The target is an archaeal NusA-like transcription termination signal-binding factor.

Target sequence: MIRKLVFQDIQYINLFERVTRARPSDCFTYGIFLIFIVQEDQLSRAIGQHGVNAKKLSAVLNRRVKVISYNGNEVEFIHSIISPVRVKEVKVENGVVSIRAGPQSKALIIGKNSSRLKELKNILERYFKIDMIRVM

Starting minibinder: SDENRIKLLFKNEEDLSSFIKIVGKLFGNSGVDLKLEIITLPDGRKKVIAVRKSGDVKKFRRLVKKAYREFLASQ

Co-folded model of the target and the binder:
Amino acid sequence: MIRKLVFQDIQYINLFERVTRARPSDCFTYGIFLIFIVQEDQLSRAIGQHGVNAKKLSAVLNRRVKVISYNGNEVEFIHSIISPVRVKEVKVENGVVSIRAGPQSKALIIGKNSSRLKELKNILERYFKIDMIRVM
Amino acid sequence: SDENRIKLLFKNEEDLSSFIKIVGKLFGNSGVDLKLEIITLPDGRKKVIAVRKSGDVKKFRRLVKKAYREFLASQ
Repeated sequence: MIRKLVFQDIQYINLFERVTRARPSDCFTYGIFLIFIVQEDQLSRAIGQHGVNAKKLSAVLNRRVKVISYNGNEVEFIHSIISPVRVKEVKVENGVVSIRAGPQSKALIIGKNSSRLKELKNILERYFKIDMIRVM
Repeated sequence: SDENRIKLLFKNEEDLSSFIKIVGKLFGNSGVDLKLEIITLPDGRKKVIAVRKSGDVKKFRRLVKKAYREFLASQ
């Protein structure tokens, strides 16, 4: 597992901790979202009752904020990153991620010039071995 | 031999988090920008490479070493 934190990510992590009393292990961009990774047992505290902490973070940062966790379930992790985009199926086998989706969802996951797909691959490489992502 | 990179080792995620918090404090308004590359070793230790992105190289090195010393003092 390899994480790369630029100074702004460090500032985001420190601010997140001040607001939520939970400390993220990682922070990165996916599309319009700024995503924070927290331990599964801190997820509820990080989000807060009725999502109050996530809303506060979004307002302070002037960014759309998403808080997720990774518990080792690759399929659940992929779903949490791409949400709210709905897909028919996600499979992870031998370093290949296969995403089955309808035409609209497929376009959103791939993005212009495959930009969203490249972002997704870069994120997943932090957490597990991945050779390619197929969107079908 | 690379003055733009400093290698550090931490026992676990908690120690690493303490160091990163101090980095955030010391590098704010310093005129020096950096990146941290963090590798989790098989035994759970955290290898960190602090990489200078811009700003004075001597100040970069001084601030990274200061952050590490402050981390040690907080143990």

Every structure and binding outcome here is a computer prediction, not an experimental measurement.

## Mutant 1

Can I order I20L/F27M/K35P without worrying about losing binding? No, predicted binding drops sharply from the starting design, our first baseline. There, binder I20, F27 and K35 rest against target I10, F7 and V6, respectively. The mutant has no reliable pose to inspect, but proline lacks a backbone NH and may distort the binder's second strand, which pairs with the target.

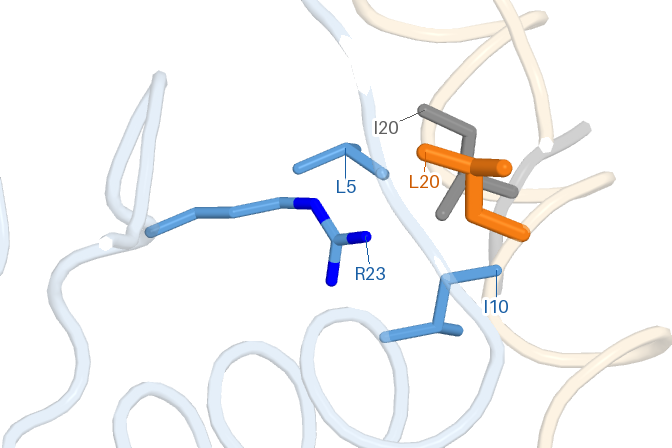
I20L near target L5, I10 and R23, with the old side chain gray, the new one orange and target residues blue. Here and below, any dashes link polar atoms that lie close in one sampled model; only those that persist from model to model count as bonds in the text.

## Mutant 2

What does L16R/F27L/K46G do to binding strength? It is predicted to fall steeply, and the binder cannot be placed with confidence. Binder K46 gives up its positive charge near target R3, but L16R adds another close by. F27L also removes an aromatic ring from target F7. Either could be costly.

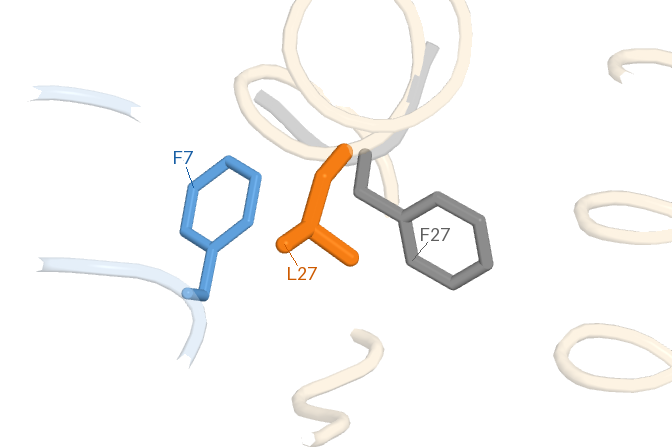
F27L beside target F7, overlaid on the baseline pose.

## Mutant 3

Is D33S/L34A/E37M deleterious to binding? Yes, severely so in the prediction, which yields no trustworthy pose. Binder D33 and E37 only graze the target, whereas L34 pairs its backbone with target F7 and packs against it. Alanine's lone methyl probably cannot replace that packing, though the changes are not tested separately.

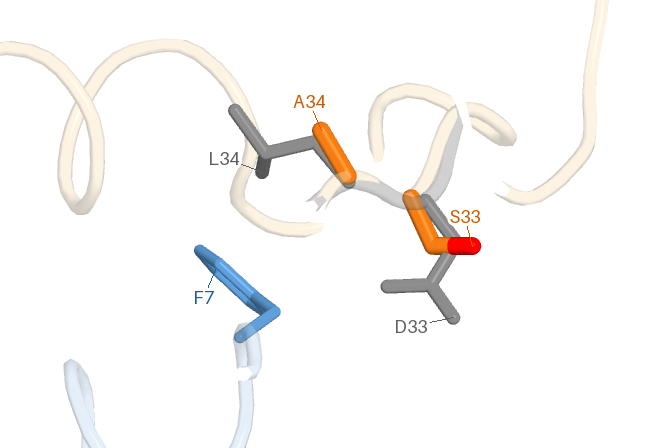
L34A and D33S near target F7, overlaid on the baseline pose.

## Mutant 4

Would S17G/G28A/K53L help or hurt the interaction? It is predicted to help, and becomes the baseline. The contacts do not show why: binder G17 keeps a backbone hydrogen bond with target R23 but loses serine's packing, A28 still only brushes target F7, and position 53 has no lasting contact. Alanine and leucine might instead steady the binder's own fold.

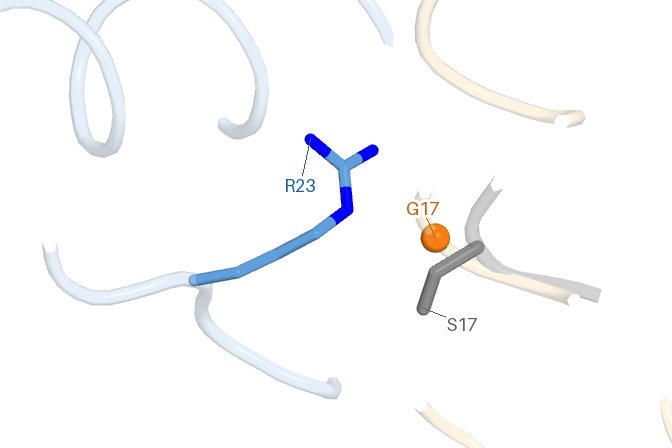
S17G beside target R23.

## Mutant 5

Does L16Y/I20T/K21M push affinity up or down? Down, by a large predicted margin. Binder T20 hydrogen-bonds to target R23 but loses isoleucine's packing on target I10 and R23. Binder Y16 and M21 hardly reach the target, much like their predecessors. Lost packing may matter, but so may fitting a bulky tyrosine into the binder's first helix.

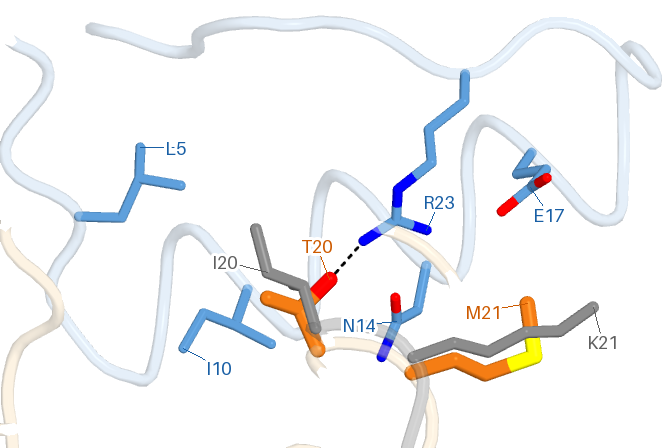
I20T and K21M near target I10, N14, E17 and R23.

## Mutant 6

Is K21M/K46R affinity-enhancing, affinity-reducing or neutral? Affinity-reducing, the prediction says, despite added contacts. Binder M21 now lies against target I13, N14 and E17 and makes a backbone hydrogen bond with N14, while binder E13 reaches target S25 and Q39. Yet methionine offers no charge to the acidic target E17, and binder R46 keeps a positive charge beside target R3. Both may be poor matches.

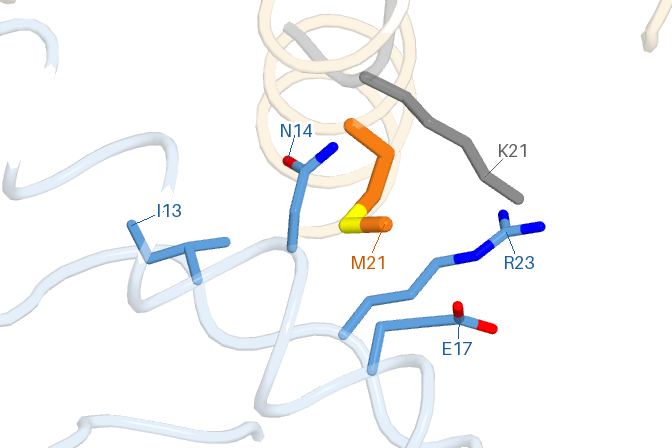
K21M near target I13, N14, E17 and R23.

## Mutant 7

Can I order K21R/K46V and expect to keep binding? Yes, binding is predicted to improve, and this becomes the baseline. Binder R21 forms a salt bridge with target E17, which the baseline's lysine only skims. V46 removes the like charge near target R3, and binder T40 gains a hydrogen bond to that arginine. Better charge matching is a plausible reason, though neither change can claim the credit alone.

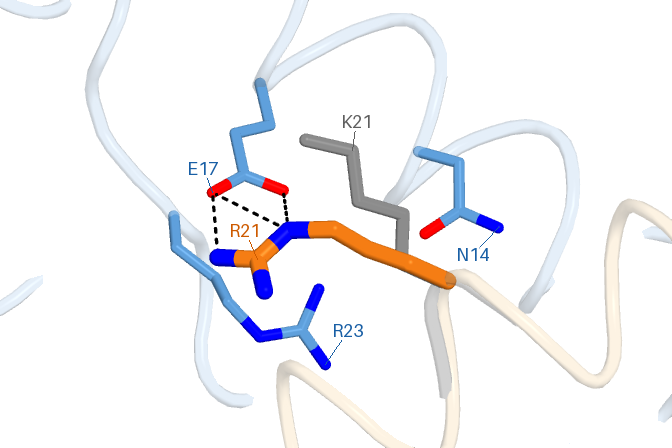
K21R near target N14, E17 and R23.

## Mutant 8

How does E13T/I38V affect binding strength? The predicted decrease is large. Short and neutral, binder T13 loses glutamate's salt bridge with target R3. Binder V38 keeps its backbone pairing with R3 but stops packing on target R3 and L5, and binder T40 unpairs from target M1. The mutant appears to loosen its hold on R3 from two sides.

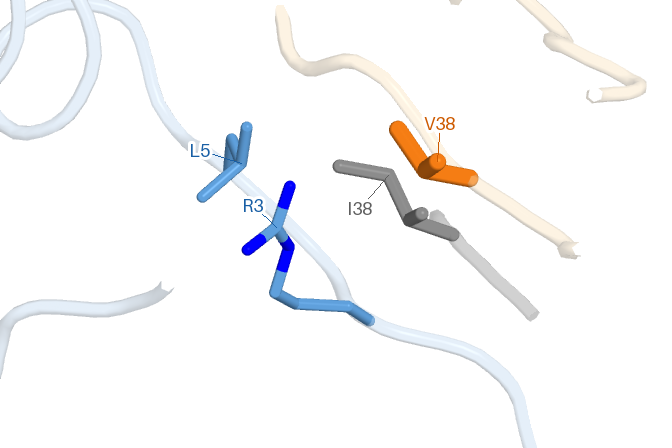
I38V beside target R3 and L5.

## Mutant 9

Is E13K/E37I/I38W deleterious to binding? Yes, strongly, according to a prediction that settles on no dependable pose. E13K reverses the charge of the binder's salt-bridge partner for target R3, so repulsion is likely. Tryptophan may also crowd the spot where binder I38 meets target R3 and L5. Binder E37 has little contact to lose.

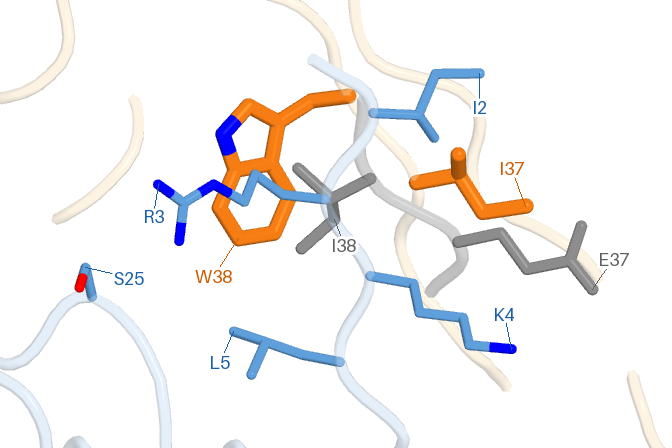
I38W and E37I near target I2, R3, K4 and L5, overlaid on the baseline pose.

## Mutant 10

Would E13Q/V46T help or hurt? Hurt, in the prediction. Glutamine has glutamate's reach without its charge, so binder Q13 makes only a hydrogen bond to target R3 in place of the salt bridge. Binder T46 loses valine's faint touch on R3, and binder T40 loses its hydrogen bond there. This suggests that charge matters at position 13, although V46T may contribute.

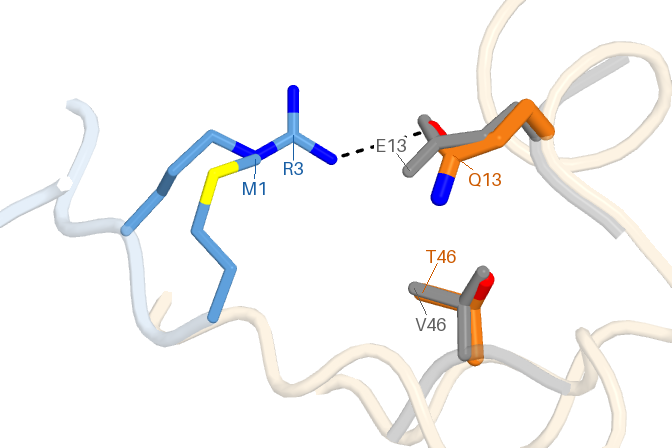
E13Q and V46T near target M1 and R3.

## Mutant 11

Which way does I20N/I38V/I39R move affinity? Neither way in the prediction, so the baseline stays. Binder N20 keeps a backbone hydrogen bond with target N14 but leaves target I10, V38 lets go of target L5, and T40 unpairs from target M1. New packing, of binder R39 on target I2 and binder V23 on target F7, may compensate. Since I38V is tolerated here, E13T becomes the likelier culprit in mutant 8.

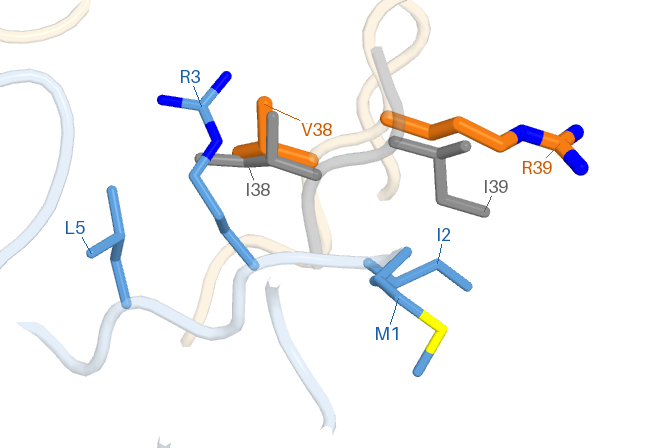
I38V and I39R near target M1, I2, R3 and L5.

## Mutant 12

Would you class L16S/L36M as enhancing, reducing or neutral for affinity? Reducing, as modelled. Binder M36 preserves leucine's backbone pairing with target L5 and its packing on target I10, and S16 loses only glancing contacts with target R3 and R23. These small differences explain little. Serine may weaken the binder's hydrophobic core, or flexible methionine may fit less snugly.

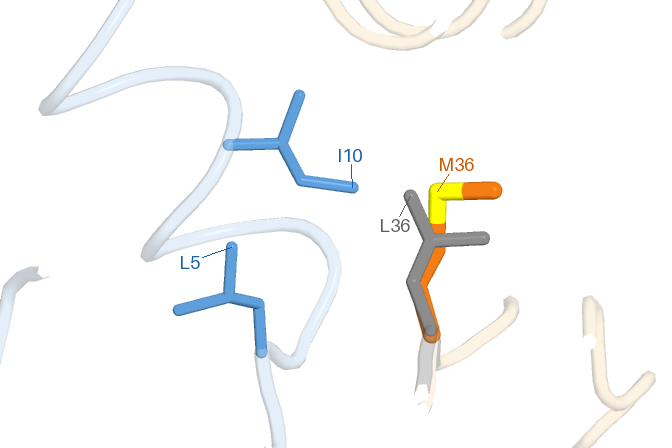
L36M beside target L5 and I10.

## Mutant 13

Can I order S1H/I20Q/K35A without fear of losing binding? Yes, predicted binding improves, making this the baseline. Binder Q20 gives up packing on target I10 but keeps the backbone hydrogen bond with target N14 and adds a hydrogen bond to target R23. Binder A35 packs on target K4 as well as V6, perhaps helped by shedding a positive charge beside that lysine. Binder E37 also settles against K4, and binder V23 against target F7. H1 makes no persistent contact, and the gain cannot be assigned to one change.

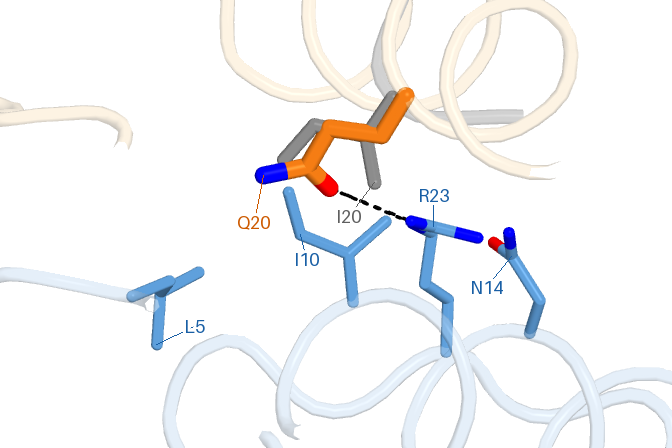
I20Q near target L5, I10, N14 and R23.

## Mutant 14

What is the impact of E13D/F27Y/L53V on binding strength? A steep predicted decrease, which the contacts leave largely unexplained. Binder D13 still forms the salt bridge with target R3, Y27 still packs on target F7, and V53 loses only a light touch on target V6. Aspartate's shorter reach, tyrosine's polar hydroxyl or a less well-filled binder core could each be responsible.

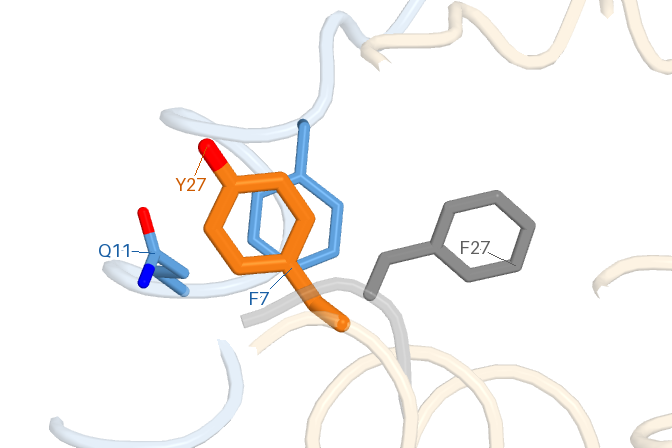
F27Y near target F7 and Q11.

## Mutant 15

Is G24K/I39L/L53F deleterious to binding? Yes, the predicted loss is large, and no convincing pose emerges. Binder G24 lies just off target F7, I10, Q11 and N14, where a long lysine probably has no room. The other changes reshape binder I39, which packs on target I2, and enlarge binder L53, near target V6, so they may share the blame.

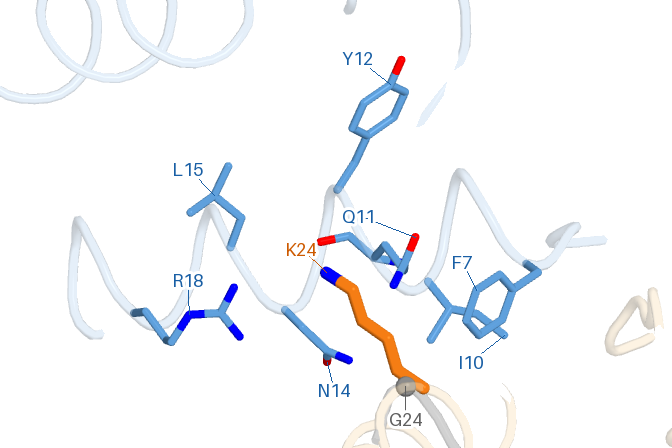
G24K near target F7, I10, Q11 and N14, overlaid on the baseline pose.

## Mutant 16

Would G17D/F27Y/I38F help or hurt the interaction? Hurt, and badly, the prediction says. Binder D17 gains a salt bridge with target R23, Y27 packs on target Q11 as well as F7, and F38 keeps its contacts with target R3 and L5. However, binder T40 unpairs from target M1. That also happens in the neutral mutant 11, so it is hardly a full explanation. F27Y, shared with mutant 14, is a suspect.

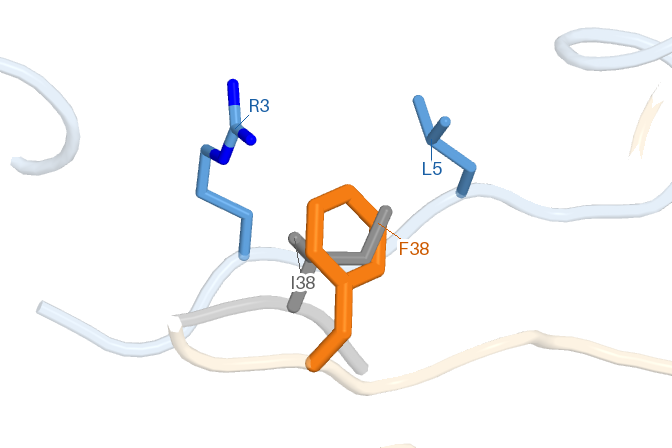
I38F beside target R3 and L5.

## The resulting design

The best design overall is mutant 13, which carries S1H/S17G/I20Q/K21R/G28A/K35A/K46V/K53L. Its modelled interface is confident, and it is predicted to bind far better than the starting design.

Final sequence: HDENRIKLLFKNEEDLGSFQRIVGKLFANSGVDLALEIITLPDGRVKVIAVRLSGDVKKFRRLVKKAYREFLASQ

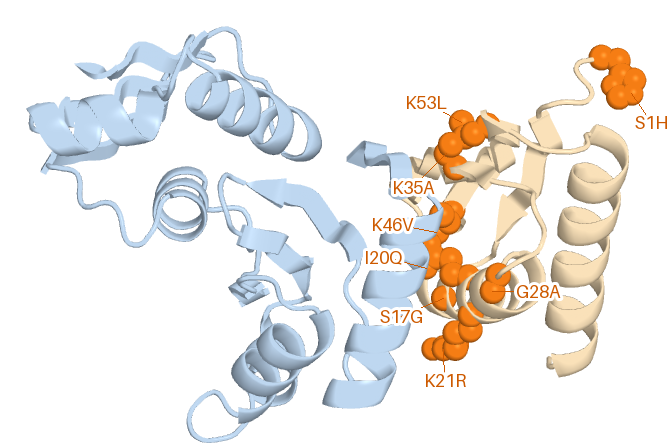
The whole final complex, with the target pale blue, the binder pale orange and side chains that differ from the start as orange spheres.

## What this target wants

The predictions favor a binder strand that pairs, backbone to backbone, through L34, L36, I38 and T40 with target F7, L5, R3 and M1. They favor leucine at 34 and 36 to cover target F7 and I10, and a medium-sized branched side chain at 38. Between these, binder A35, E37 and I39 rest on target V6, K4 and I2.

On the binder's first helix, the favored residues are glutamate at 13 for target R3, glutamine at 20 for target N14 and R23, and arginine at 21 for target E17. Binder V23 and F27 add nonpolar packing on target F7. Every mutant replacing binder E13, L16 or F27 fares worse, though always alongside other changes.

The predictions lean against positive charge near target R3, proline in the pairing strand, aromatic bulk at binder position 38 and a long side chain at 24. Extra contacts alone do not guarantee better predicted binding.